# Side-chain swaps in a minibinder against an ArnR1-like protein

The target was an archaeal ArnR1-like winged helix-turn-helix domain-containing protein.

Target sequence: MRIISDILSVILDEGETNKTTLLHRANLDSRLLNKYLSRLCNAGLIEVENRKGKMSVRITDKGTRFIVLYKELRQMVNGKVEAVKDSTNKARKNI

Starting binder: MREEEEEEDDDDDEDERELEEIAAEARRLIRKYAPKAKNNPDALAKYRLLVAFLRLLASVRRAA

All structures and binding effects here, however plausible, were predicted rather than measured.

## Step 1: aspartate 15 to asparagine, valine 60 to alanine

Predicted affinity fell sharply with this pair, so the starting design remained the incumbent. In the binder's first helix, Asp15 had hydrogen-bonded to target Met1 and Tyr36 and paired with Arg39. In its second, Val60 had rested against target Leu45 and Phe66. The variant could not be placed reliably, and neither swap could be singled out.

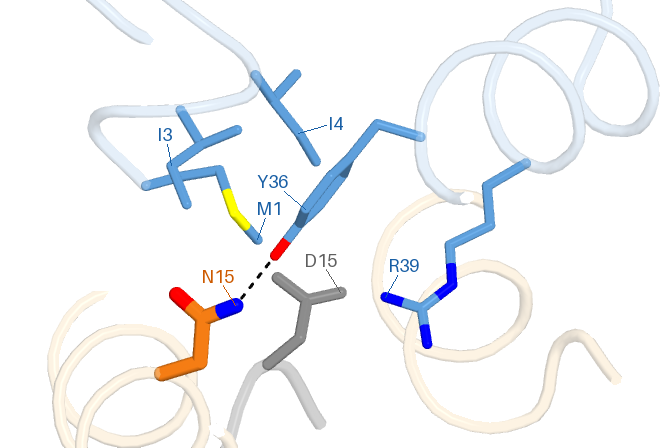
Aspartate 15 to asparagine, with the old side chain gray, the new one orange, and target residues including Tyr36 and Arg39 blue. Here and below, any dashes link polar atoms that lie close in one sampled model; some don't hold up in repeat predictions, and the text doesn't count them.

## Step 2: tyrosine 33 to isoleucine, leucine 49 to isoleucine

The two isoleucines left predicted binding essentially unchanged and were not kept. Binder Ile49 covered target Leu69, Glu72 and Met76, as its isomer leucine had. Position 33 lost a marginal contact with target Met76, apparently at little cost.

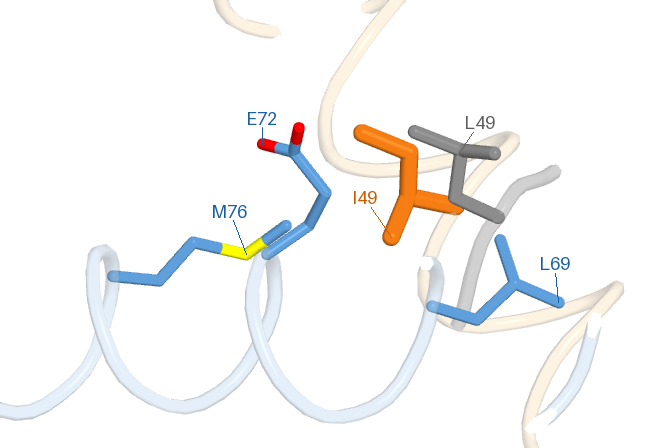
Leucine 49 to isoleucine, beside target Leu69, Glu72 and Met76.

## Step 3: lysine 46 to leucine

This second-helix swap ranked lower than the incumbent and was dropped. Binder Lys46 had lain against target Met76, whereas leucine found no stable partner, perhaps lacking lysine's reach. Binder Leu50 also lost Met76.

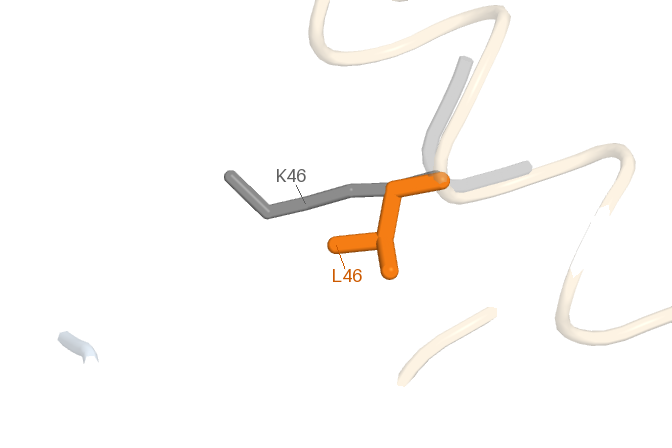
Lysine 46 to leucine, with the old binder overlaid on the new pose and no target residue near enough to draw.

## Step 4: leucine 50 to glutamate

Glutamate here reduced predicted binding, and the incumbent stayed. Binder Leu50 had nestled against target Leu73 and Met76, but Glu50 only grazed Leu73. A carboxylate, costly to strip of water, probably suited this nonpolar patch poorly.

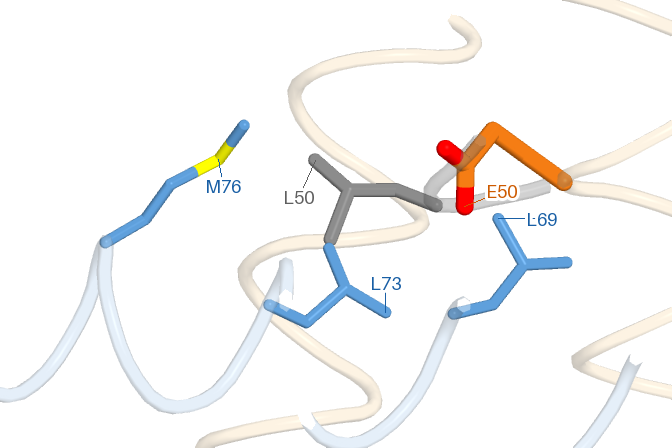
Leucine 50 to glutamate, near target Leu69, Leu73 and Met76.

## Step 5: alanine 26 to glutamate, leucine 50 to tryptophan

Predicted affinity was far lower, and both swaps were discarded. Binder Ala26 and Leu50 had approached target Leu73 from different helices. Added charge or bulk may have disrupted that junction, but no dependable model of the complex emerged to show it.

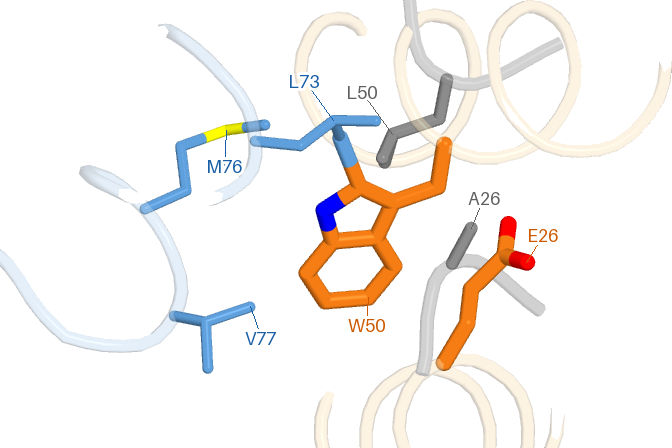
Alanine 26 to glutamate and leucine 50 to tryptophan, with target Leu73, Met76 and Val77.

## Step 6: glutamate 25 to glutamine, phenylalanine 53 to asparagine

This variant ranked far lower than the incumbent. Binder Glu25 had touched target Val77, while binder Phe53 had sat among target Phe66, Leu69, Tyr70 and Leu73. Putting a small amide in that hydrophobic cluster seemed the likelier cause, although the swaps came together and the new binding geometry was uncertain.

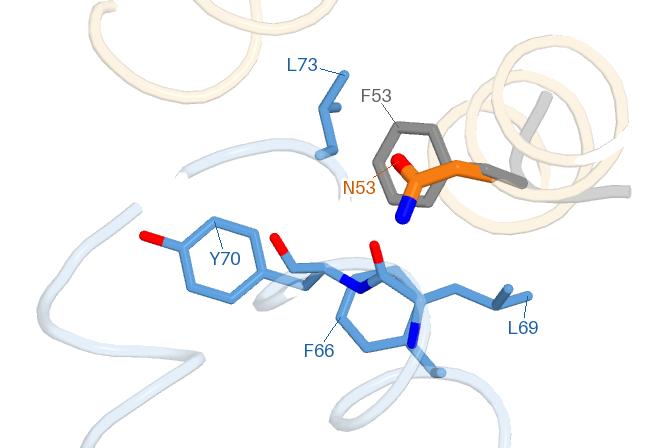
Phenylalanine 53 to asparagine, among target Phe66, Leu69, Tyr70 and Leu73.

## Step 7: phenylalanine 53 to tyrosine

Tyrosine was predicted to weaken binding, so phenylalanine stayed. The ring kept its neighbours, but binder Asp15 lost its hydrogen bond to target Met1, and binder Ile22 lost target Tyr70. The extra hydroxyl may have fitted the cluster poorly and nudged the first helix.

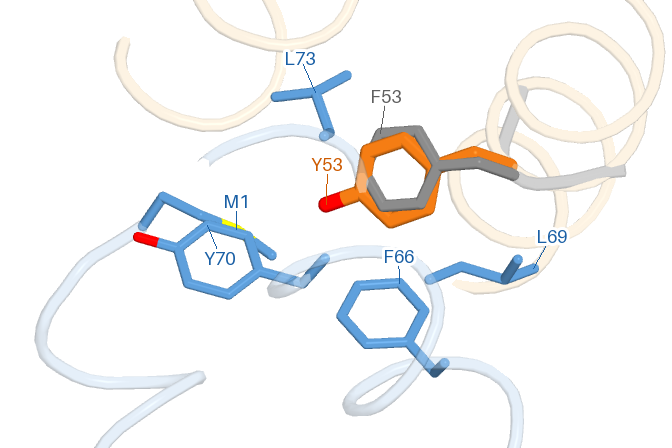
Phenylalanine 53 to tyrosine, with target Met1, Phe66, Leu69, Tyr70 and Leu73.

## Step 8: leucine 49 to serine, alanine 52 to glutamate

Predicted affinity rose, and both swaps entered the incumbent. Binder Ser49 traded leucine's packing for a hydrogen bond to target Glu72. One turn along, where alanine had only brushed target Leu69, binder Glu52 lay against Leu69 and formed a salt bridge with target Arg65. This edge appeared to welcome polar partners, though neither swap was tested alone.

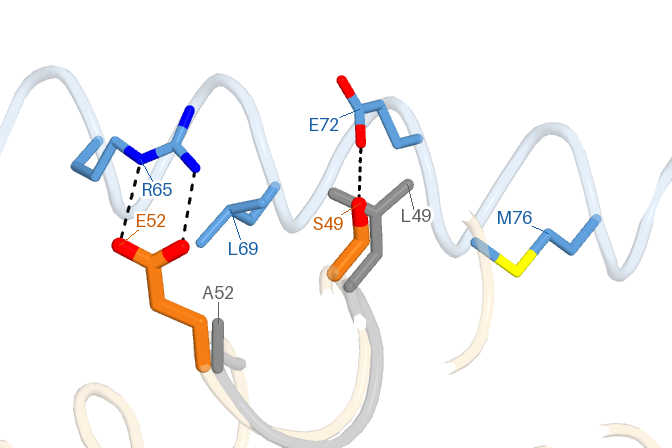
Leucine 49 to serine and alanine 52 to glutamate, with target Arg65, Leu69 and Glu72.

## Step 9: aspartate 11 to leucine

Leucine ranked about level with the incumbent and was not adopted. Either side chain at this first-helix position touched target Leu32, so the more hydrophobic one brought no new partner.

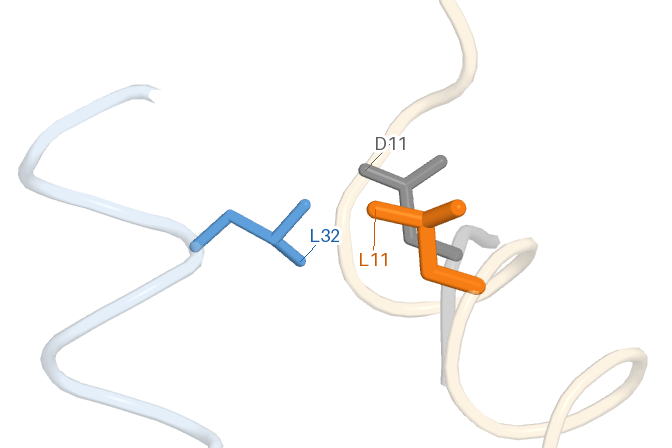
Aspartate 11 to leucine, beside target Leu32.

## Step 10: leucine 29 to glutamate, valine 60 to isoleucine

Predicted affinity hardly moved, and the incumbent stood. Binder Glu29 kept target Met76, added Leu73 and Val77, and paired with Lys80. Binder Ile60 retained target Leu45 and Phe66 while shifting its packing from Ala43 to Arg39. Binder Leu50 lost target Leu73, possibly offsetting the gains.

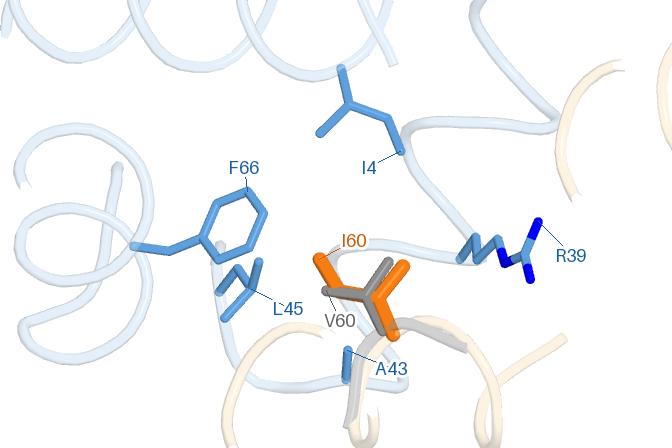
Valine 60 to isoleucine, with target Arg39, Ala43, Leu45 and Phe66.

## Step 11: glutamate 16 to aspartate, phenylalanine 53 to leucine

With predicted binding about the same, neither swap was retained. The shorter binder Asp16 lost the salt bridge to target Arg39. Binder Leu53 lost target Tyr70 but still met Phe66, Leu69 and Leu73, suggesting that nonpolar bulk mattered more there than aromaticity.

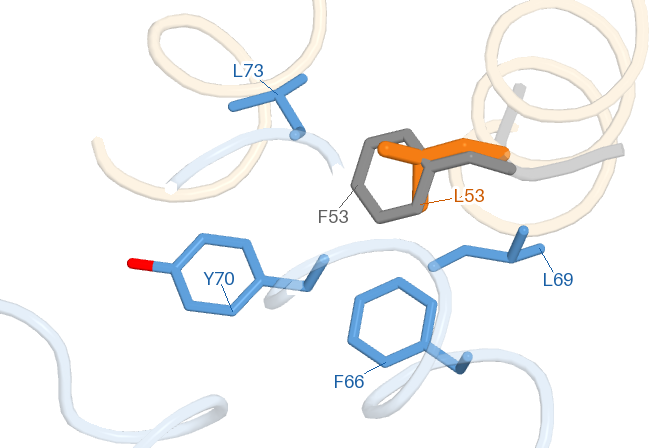
Phenylalanine 53 to leucine, among target Phe66, Leu69, Tyr70 and Leu73.

## Step 12: valine 60 to isoleucine, alanine 64 to leucine

These larger residues made no clear difference to predicted affinity and were set aside. Binder Ile60 kept valine's packing partners, and the terminal Leu64 leaned on target Arg39. That arginine, however, lost its backbone hydrogen bond with binder position 60 and its salt bridge with binder Glu16, perhaps cancelling any benefit.

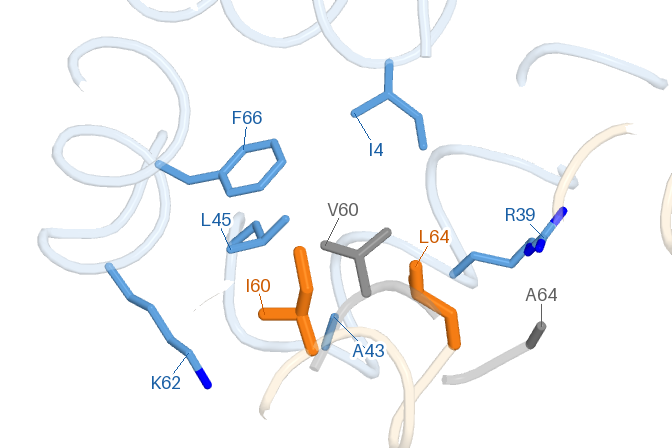
Valine 60 to isoleucine and alanine 64 to leucine, near target Arg39, Ala43, Leu45 and Phe66.

## Step 13: leucine 29 to glutamate

Alone, this swap left predicted binding effectively unchanged, and leucine stayed. Binder Glu29 still touched target Met76, plausibly through its methylene groups. The salt bridge to target Lys80 from step 10 did not recur.

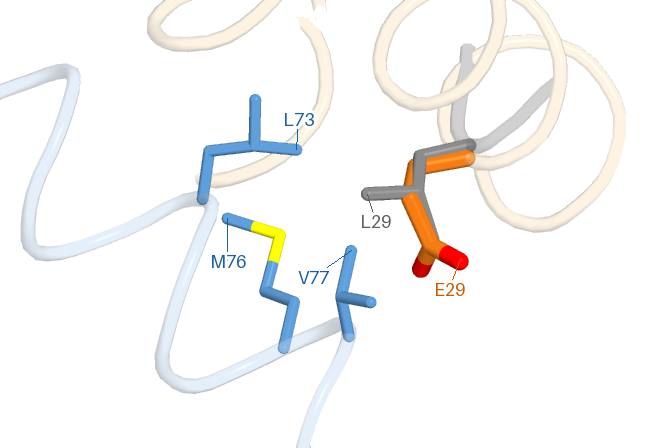
Leucine 29 to glutamate, near target Leu73, Met76 and Val77, with the old binder overlaid on the new pose.

## Step 14: alanine 64 to glutamine

Glutamine improved predicted binding and was carried forward. Alanine had skimmed target Arg39, and glutamine extended that light contact to Ser38 and Asn42. Far away, binder Glu18 gained a hydrogen bond to the backbone of target Arg2. These small changes did not clearly explain the gain.

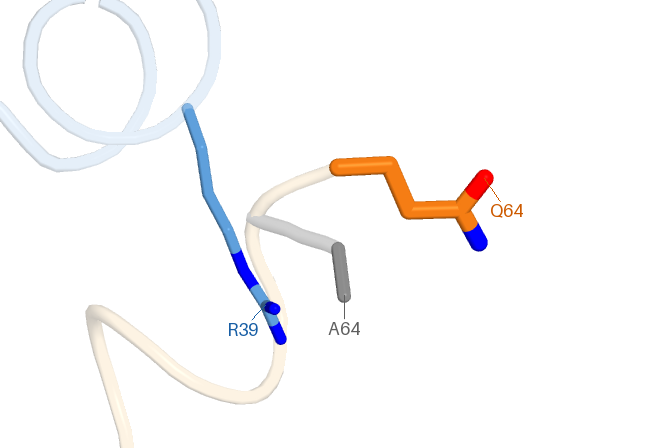
Alanine 64 to glutamine, beside target Arg39.

## Step 15: glutamate 16 to aspartate, leucine 57 to alanine

Predicted affinity fell, and the pair was rejected. Binder Asp16 lost the salt bridge to target Arg39, binder Ala57 scarcely reached leucine's former partner, target Phe66, and the whole binder shifted. Since Asp16 had been tolerated in step 11, lost packing at 57 was the likelier, though unproven, cause.

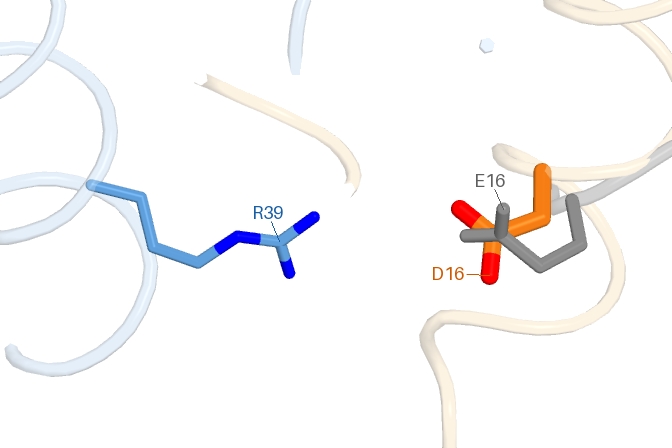
Glutamate 16 to aspartate, near target Arg39, with the old binder overlaid on the new pose.

## Step 16: aspartate 15 to isoleucine

The isoleucine variant ranked higher and became the incumbent. Binder Ile15 gave up aspartate's hydrogen bond to target Tyr36 and salt bridge to Arg39, instead resting against both and Lys35. The ring and the long carbon stems of those basic residues probably offered a nonpolar surface. Binder Asp11 also gained a salt bridge to target Arg31.

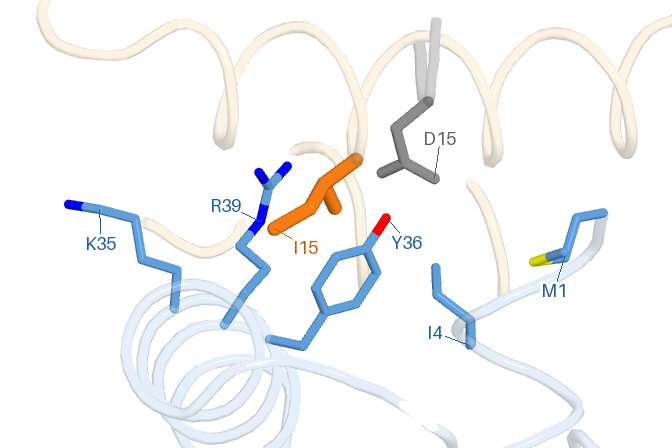
Aspartate 15 to isoleucine, with target Lys35, Tyr36 and Arg39.

## Step 17: valine 60 to alanine, glutamine 64 to isoleucine

Together these swaps were predicted to weaken binding, and neither was kept. Binder Val60 had covered target Ala43, Leu45 and Phe66, whereas alanine only grazed Ala43 and Lys62. Binder Ile64 settled against target Arg39. An underfilled patch at 60, the loss of glutamine, or both could have been responsible.

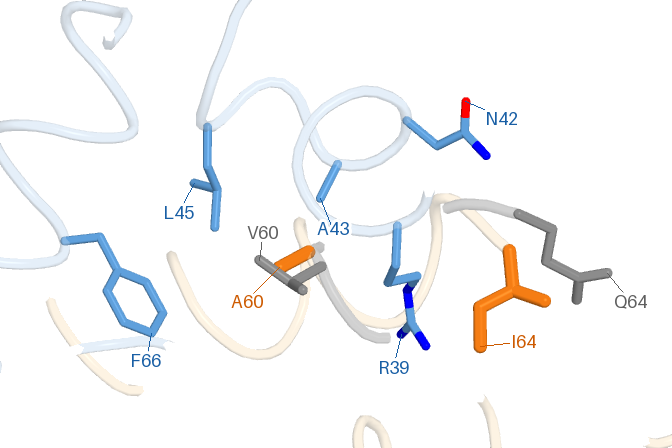
Valine 60 to alanine and glutamine 64 to isoleucine, with target Arg39, Ala43, Leu45 and Phe66.

## Step 18: aspartate 11 to leucine, glutamate 14 to isoleucine

Predicted affinity was higher, and the incumbent took both swaps. Binder Leu11 replaced the salt bridge to target Arg31 with packing and kept Leu32 and Lys35. Binder Ile14 joined it on Leu32, whereas glutamate had only brushed target Ile3 and Tyr36. The pair plausibly extended the hydrophobic face around binder Ile15. Leu11 had been neutral in step 9, but in an earlier design, so the credit remained unresolved.

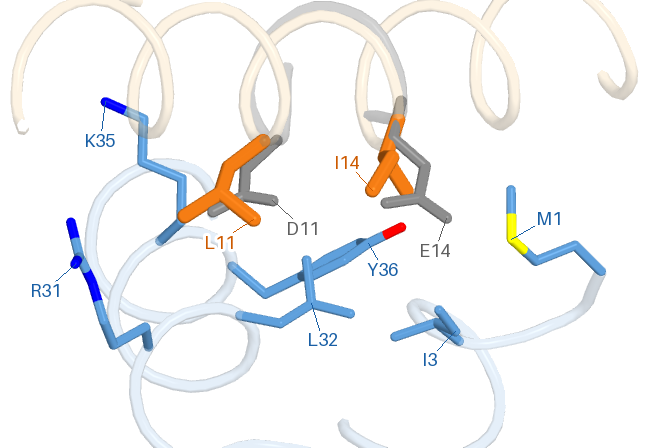
Aspartate 11 to leucine and glutamate 14 to isoleucine, with target Arg31, Leu32 and Lys35.

## Step 19: glutamate 18 to valine

Valine greatly reduced predicted binding, and the incumbent held. Binder Glu18 had lain along target Met1 through Ile4, hydrogen-bonding to the backbone of Ile3 and Ile4 and to Tyr36. Valine made only glancing contact with Met1 and Tyr36. Its short, nonpolar side chain could not accept those hydrogen bonds, which probably explained the drop.

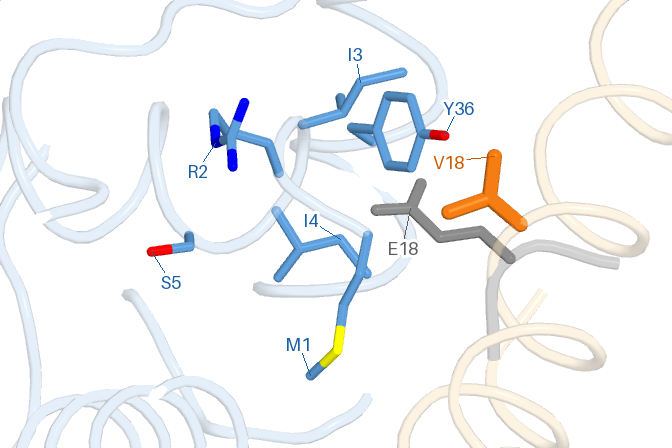
Glutamate 18 to valine, with target Met1 through Ser5 and Tyr36.

## The resulting design

The best design came from step 18 and ranked far higher than the start. It carried Leu11, Ile14, Ile15, Ser49, Glu52 and Gln64, and its interface was modelled with confidence.

Final binder: MREEEEEEDDLDDIIERELEEIAAEARRLIRKYAPKAKNNPDALAKYRSLVEFLRLLASVRRAQ

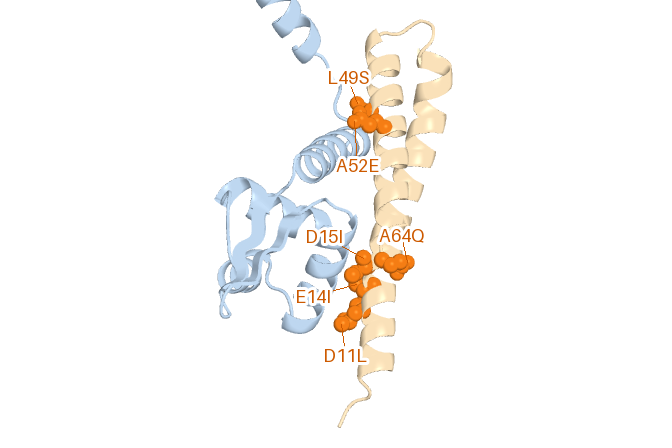
The final complex, with the target pale blue, the binder pale orange and side chains differing from the start as orange spheres.

## What the predictions favored

On the binder's second helix, the predictions favored a hydrophobic core: Leu50 against target Leu73 and Met76, Phe53 in the cluster around target Phe66 and Leu69, Leu57 on target Phe66, and Val60 by target Ala43 and Leu45. Leucine at 53 and isoleucine at 60 were tolerated in paired swaps. Around this core, they favored binder Lys46 reaching target Met76, binder Ser49 and Glu52 together facing target Glu72 and Arg65, and a terminal glutamine.

On the first helix, they favored nonpolar residues at 11, 14 and 15 along the target helix from Arg31 to Arg39, followed by a glutamate at 18 to accept hydrogen bonds from the target's N-terminal backbone.

The swaps to avoid, each predicted to weaken binding on its own, were valine at binder position 18, leucine at 46, glutamate at 50 and tyrosine at 53. Paired swaps also argued, less directly, against alanine at 57 or 60, asparagine at 53, and tryptophan at 50 combined with glutamate at 26.